Interviewer: The target is Alpha-N-arabinofuranosidase: MWAPDAAHKDGKYYLYFPAKSYDGIFRIGVAISDSPIGPFFPEAEAIEDSYSIDPAVFEDEDGQYYMYFGGIWGGQLQKYRNNIYSEKNEEPANDEQALGPIIAKLSTDMKQFAEEPKEIIILDENGKAILAGDHDRRFFEASWIHKFNNKYYFSYSTGNTHFICYAIGDTPYGPFKYMGRILNPVIGWTTHHSICQYNKKWYLFYHDSSLSNGVTHLRSIKVTEIKHNENGTIIAIDPYVS

The starting minibinder is: GTVEETINFKNVTITITTDDEENAKSLKKELKAQLKVLDDFDDDDDDDDEEILEMVMSLLKRIARLLNR

In silico complex, binder last:
Amino acid sequence: MWAPDAAHKDGKYYLYFPAKSYDGIFRIGVAISDSPIGPFFPEAEAIEDSYSIDPAVFEDEDGQYYMYFGGIWGGQLQKYRNNIYSEKNEEPANDEQALGPIIAKLSTDMKQFAEEPKEIIILDENGKAILAGDHDRRFFEASWIHKFNNKYYFSYSTGNTHFICYAIGDTPYGPFKYMGRILNPVIGWTTHHSICQYNKKWYLFYHDSSLSNGVTHLRSIKVTEIKHNENGTIIAIDPYVS
Amino acid sequence: GTVEETINFKNVTITITTDDEENAKSLKKELKAQLKVLDDFDDDDDDDDEEILEMVMSLLKRIARLLNR
Repeated sequence: MWAPDAAHKDGKYYLYFPAKSYDGIFRIGVAISDSPIGPFFPEAEAIEDSYSIDPAVFEDEDGQYYMYFGGIWGGQLQKYRNNIYSEKNEEPANDEQALGPIIAKLSTDMKQFAEEPKEIIILDENGKAILAGDHDRRFFEASWIHKFNNKYYFSYSTGNTHFICYAIGDTPYGPFKYMGRILNPVIGWTTHHSICQYNKKWYLFYHDSSLSNGVTHLRSIKVTEIKHNENGTIIAIDPYVS
Repeated sequence: GTVEETINFKNVTITITTDDEENAKSLKKELKAQLKVLDDFDDDDDDDDEEILEMVMSLLKRIARLLNR
């Protein structure tokens, strides 16, 4: 199963999940429950104008909900330009702007987008878009967002280089400025993470993802405290040190 | 210094690492309670190792939304 995310609003729980339709193309569905653990009952249709994988839903302080989504390669993000699918689209060349995650407001009922999806841009220290060849910093998949000191922290996986990185913006839409790493590589491929505040401390949830090779001692989930410096940067975690 | 708490659920190990001992204990209790509810709902004895990991991560993502309260 591809990675879902969940939201809570007014006593209802919403599970957002990628699923392939008859045409083999990912869309994002929604299922609803009265309980955080289900049962979840899916809506008949995927969210209109949704695509790709890795939905992440963020509730801002004003009560507006946003979905972030997108993943490269098997997630099919590279097939889209301006929200339009083409089988002929491929990843950008190394010297071209990297693909970004996609954002859209959710409607009040949490079941549709309330706007046309928009691409997020991640910028380097000079205000230039990060290039597709910059595999240590470019967005690949696994969107997450949290808010700290009135700044929006967008965090994501770099894919084949196996970092979790973050970028900071002034609005839910960015643009986001790349700021560094949150997590250095695990054994295997980490494809999911979440960040939450608990009792005034911040925690990163992550796991080793290559358990499919039959190595059972690598079936571990980590819930690790992260620290924000006064200047807003995050102290990176080395998963097998400390 | 940091403290570490561990939860074992089926064939998945969850390790909590923090410099706040009270949070480590209370977070462990909270996560264990939610995993117990999940275990009570899941009567399928056939779950494979990858399915269990994905189920636990999905639950923890949902719990993270609640903890951010």

Designer: All structures and binding changes here are computed predictions, not measurements.

Interviewer: Do the binder replacements I to T at position 16, L to Y at 27 and R to E at 62 make it a weaker binder?

Designer: Yes, far weaker in prediction, so the start remains the reference. Binder I16 originally touches target V223, L27 meets target Y198, and R62 hydrogen-bonds to target P36's backbone. The variant cannot be placed reliably, so its contacts offer no explanation.

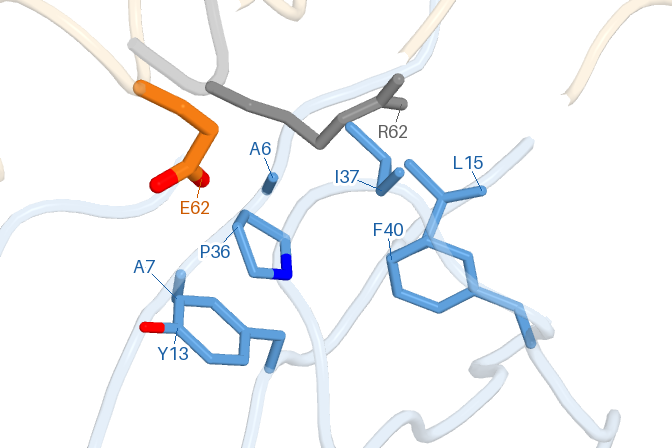
R to E at position 62 near target A6 and P36, with the old side chain gray, the new orange and target residues blue. These views use one predicted model apiece and draw its polar contacts as dashes; the text goes by what most predictions agree on, which may be fewer bonds.

Interviewer: Do N to D at position 23 and R to L at 65 impair binding?

Designer: Yes, predicted binding is impaired. Binder position 23 trades hydrogen bonds with target Y198, N199 and Y203 for a salt bridge to K201. Binder L65 touches target A6 but lacks arginine's salt bridge to D5. Either loss could matter.

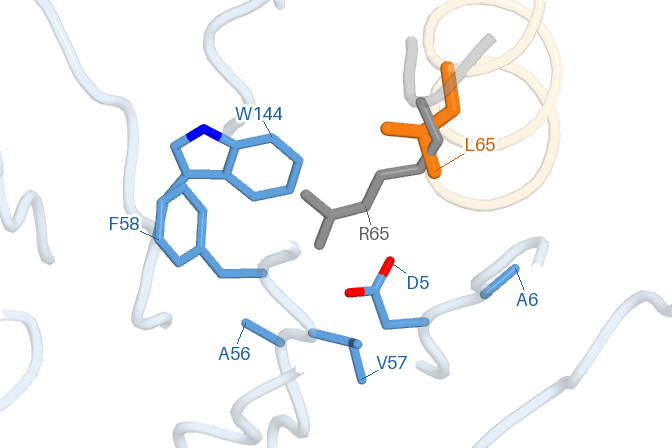
R to L at position 65, near target D5, A6 and W144.

Interviewer: Are T to F at position 15, T to A at 18 and D to E at 49 favourable?

Designer: No, they are predicted to be very unfavourable. Binder F15 keeps its backbone pairing, and position 49 shifts from target R219 to H217. Binder A18 lacks the hydroxyl for hydrogen bonding to target Y203 and E225, a plausible cause, though not isolated.

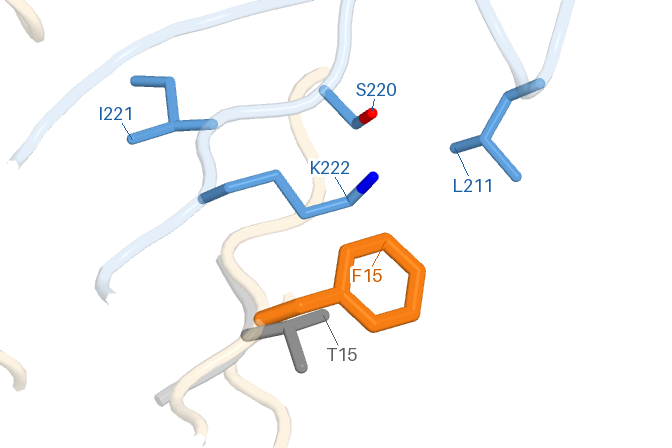
T to F at position 15, near target L211, S220 and K222.

Interviewer: Do T to E at position 15, L to V at 60 and R to L at 65 give better affinity than the reference has?

Designer: No, predicted affinity is about equal, and the reference stays. Binder E15 preserves the strand pairing. L65 again forfeits the bridge to target D5, but binder V60 adds contacts with target H193, Y206 and H207, perhaps compensating.

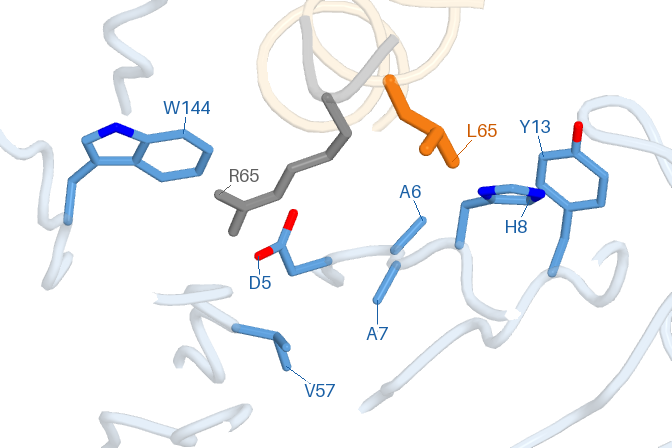
R to L at position 65, near target A6, A7 and Y13.

Interviewer: What do T to S at position 18, D to T at 19, Q to A at 34 and V to E at 37 do to the complex's strength?

Designer: They strengthen it in prediction, making this the reference. Binder S18 keeps both hydrogen bonds. T19 gives up salt bridges to target K201 and K227, but offers target E225 a hydrogen bond in place of a like charge, which may relieve repulsion. Binder A34 grazes target I37, and E37 still rests against it.

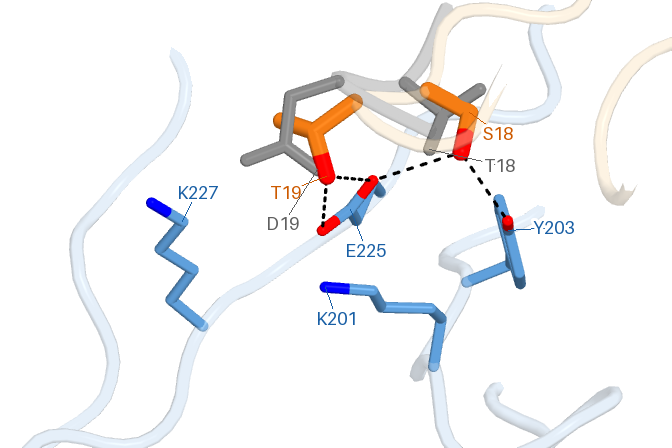
D to T at position 19 and T to S at 18, near target Y203 and E225.

Interviewer: Do S to V at position 18, E to I at 54 and L to M at 67 weaken binding?

Designer: Yes, modelled binding is much weaker. Binder I54 meets target M1, while M67 keeps target Y198 but loses C196. Binder V18 loses the hydrogen bonds to target Y203 and E225, as alanine does, again suggesting that the hydroxyl matters.

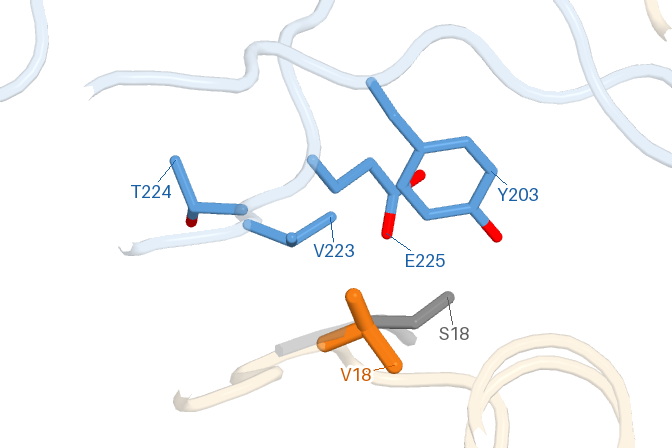
S to V at position 18, near target Y203 and E225.

Interviewer: Do N to E at position 11, T to M at 15, V to Y at 56 and K to M at 61 impair binding?

Designer: Yes, binding is predicted to suffer. Contacts at binder positions 11 and 15 hardly change. On the second helix, Y56 loses valine's contact with target I221, possibly through bulk, and M61 leaves target P4, D5 and W144 for H192, H193 and S194.

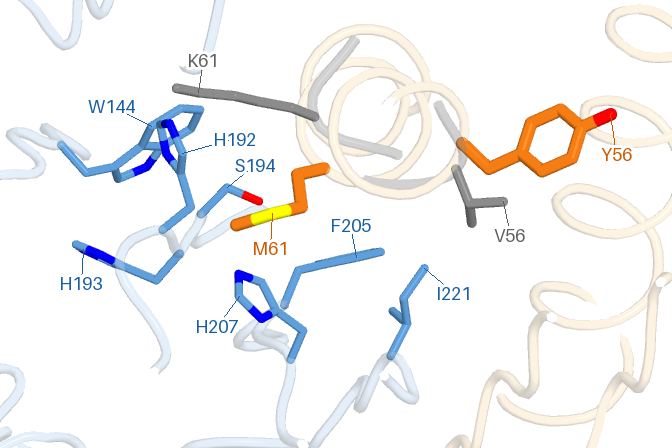
K to M at position 61 and V to Y at 56, near target H192, H193 and I221.

Interviewer: Are T to V at position 13, E to D at 50 and A to M at 64 favourable?

Designer: Yes, favourable in prediction, and this becomes the reference. Binder V13 keeps its strand pairing and adds target L211. D50 swaps a hydrogen bond to target S210 for a salt bridge with R219. Binder M64, longer than alanine, reaches target Y198 as well as C196 and F205. Any of these could contribute.

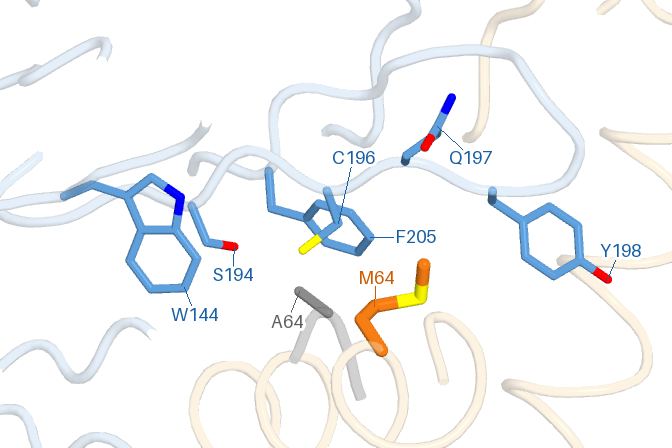
A to M at position 64, near target C196, Y198 and F205.

Interviewer: Do I to V at position 14, A to I at 34, E to Q at 54 and L to Y at 60 improve affinity?

Designer: No, expected affinity is poorer. Binder V14 still touches target I221, I34 makes no lasting contact, and Q54 gains target A3 and H192. Binder Y60 keeps target F205 but loses I221, so its larger ring may fit poorly.

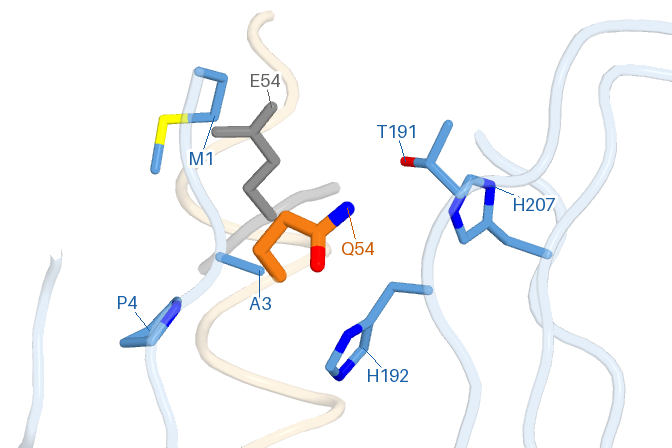
E to Q at position 54, near target A3 and H192.

Interviewer: What do D to P at position 49 and N to S at 68 do to the complex's strength?

Designer: Nothing notable is predicted, so the reference stands. Binder P49 keeps target H217 and adds R219, while binder S68 hydrogen-bonds to the backbone of target Q197, a residue asparagine already touches.

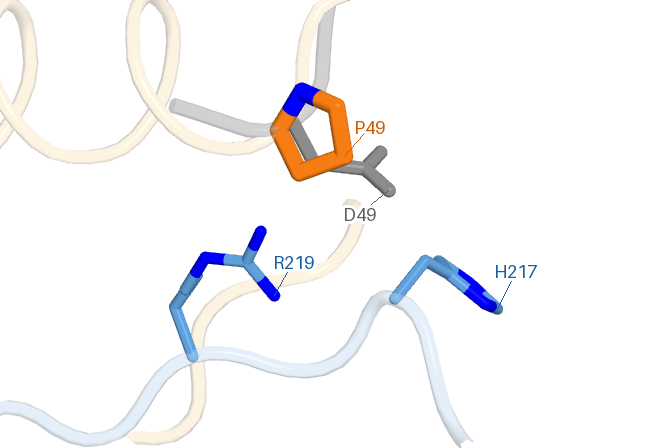
D to P at position 49, near target H217 and R219.

Interviewer: Do L to F at position 31 and E to M at 54 make a weaker binder?

Designer: No, a stronger one in prediction, and both carry forward. Neither old residue holds a steady target contact. Now binder F31 meets target F205, and M54 lies against target A3, H192 and H207. Added nonpolar packing probably helps, though the credit cannot be divided.

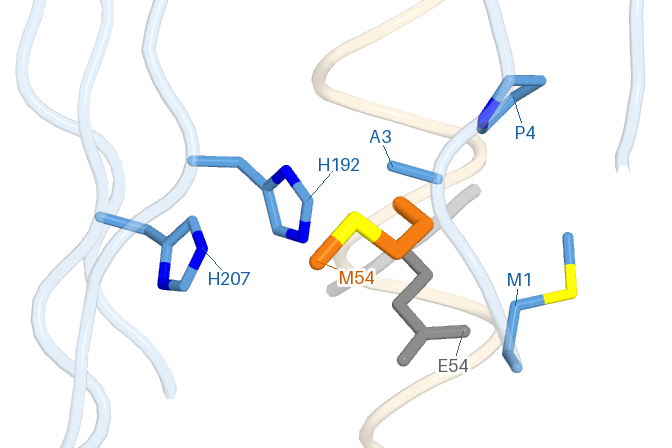
E to M at position 54, near target A3, H192 and H207.

Interviewer: Do I to Y at position 16 and D to Y at 49 impair binding?

Designer: Yes, computed binding is impaired. The tyrosines turn glancing contacts with target V223 and H217 into fuller ones, but binder F31 loses target F205 and T17 loses target T224. The added bulk may disturb neighbouring packing.

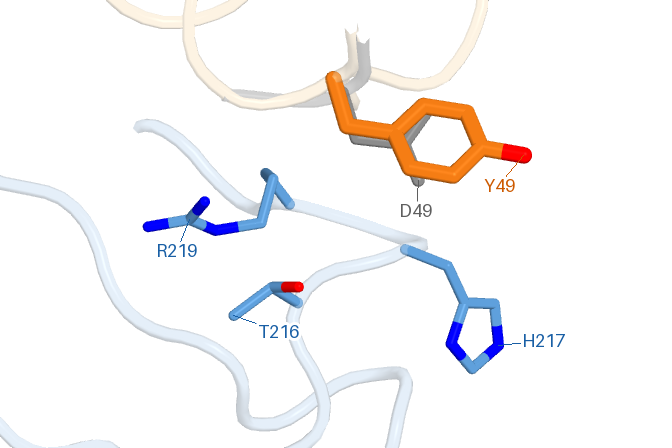
D to Y at position 49, near target T216, H217 and R219.

Interviewer: Are I to M at position 14 and L to R at 60 favourable?

Designer: No, the prediction is strongly unfavourable. Binder M14 adds target V223, but R60 loses leucine's light contact with target F205 and I221, and binder M57 loses target F205 and Y206. A charge probably suits this hydrophobic patch badly.

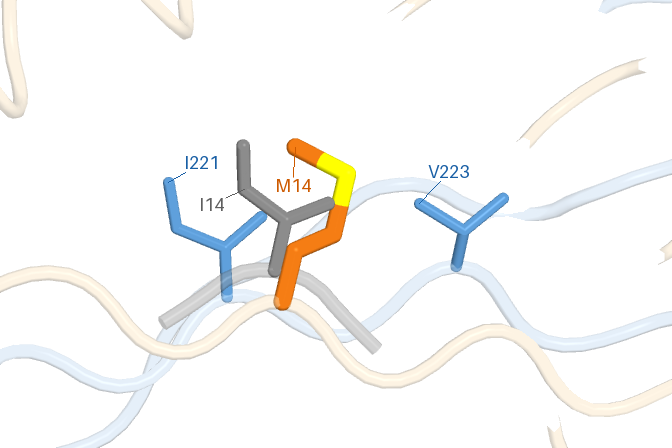
I to M at position 14, near target I221 and V223.

Interviewer: Do I to N at position 16, L to Q at 59 and R to D at 65 give better affinity?

Designer: No, predicted affinity is far poorer. Binder N16 puts a polar group against target V223, and Q59 loosens contact with target I37. D65 reverses the charge, losing the links to target D5, A6 and W144. All three may hurt.

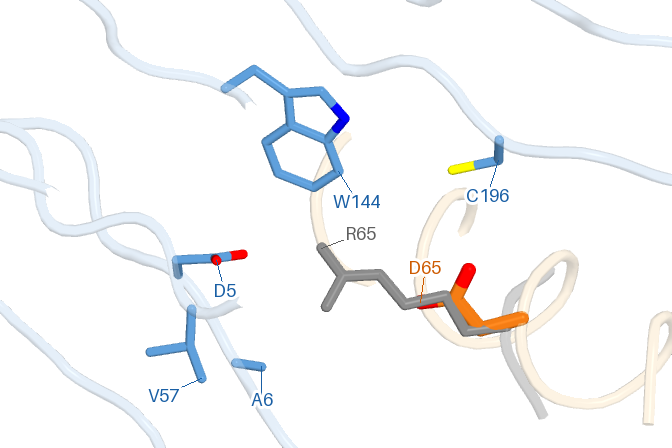
R to D at position 65, near target D5, W144 and C196.

Interviewer: What do V to Y at position 12, T to W at 15, M to S at 57 and R to L at 65 do to the complex?

Designer: They are predicted to weaken it. Binder position 12 shifts from target I221 to R219, while binder W15 stays paired. S57 loses methionine's packing with target H193, F205, Y206 and H207, and binder L65 loses the bridge to target D5. Both losses are plausible causes.

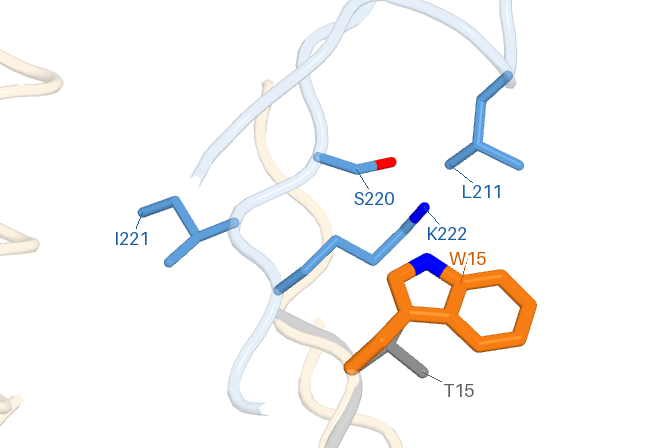
T to W at position 15, near target S220 and K222.

Interviewer: Which design is best overall?

Designer: The one from trial 11, which also carries the replacements from trials 5 and 8. It is predicted to bind far better than the start.

Its sequence is: GTVEETINFKNVVITITSTDEENAKSLKKEFKAALKELDDFDDDDDDDDDEILMMVMSLLKRIMRLLNR

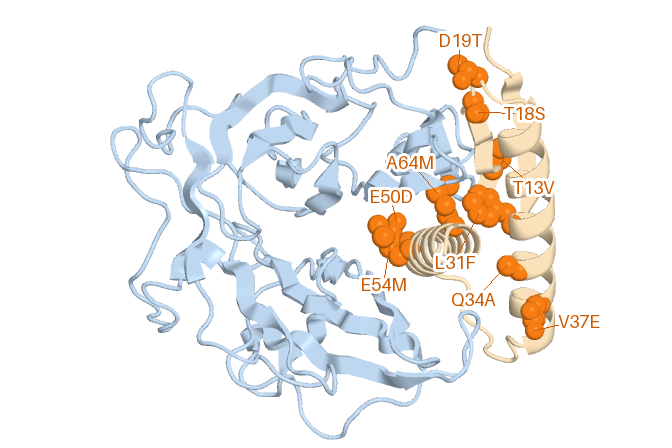
The final complex, with the target pale blue, the binder pale orange and side chains that differ from the start as orange spheres.

Interviewer: What does this target want from a binder?

Designer: The predictions favour a strand whose positions 13, 15 and 17 pair through the backbone with target R219, I221, V223 and E225. At its end, they favour a small hydroxyl residue at binder position 18, a neutral hydrogen-bonding one at 19, and asparagine nearby at 23.

On the helices, they favour hydrophobic packing: binder F31, M57 and M64 around target F205, M54 by target H207, and V56 on target I221. Binder D50 pairs with target R219, and binder K61 and R65 with target D5, although leucine at 65 is tolerated in one combination.

Because replacements come in groups, each preference is an inference. The predictions argue against removing the hydroxyl at binder position 18, placing tyrosine or small polar residues at 16, putting bulk or charge at 60, shrinking 57, or making 62 or 65 acidic.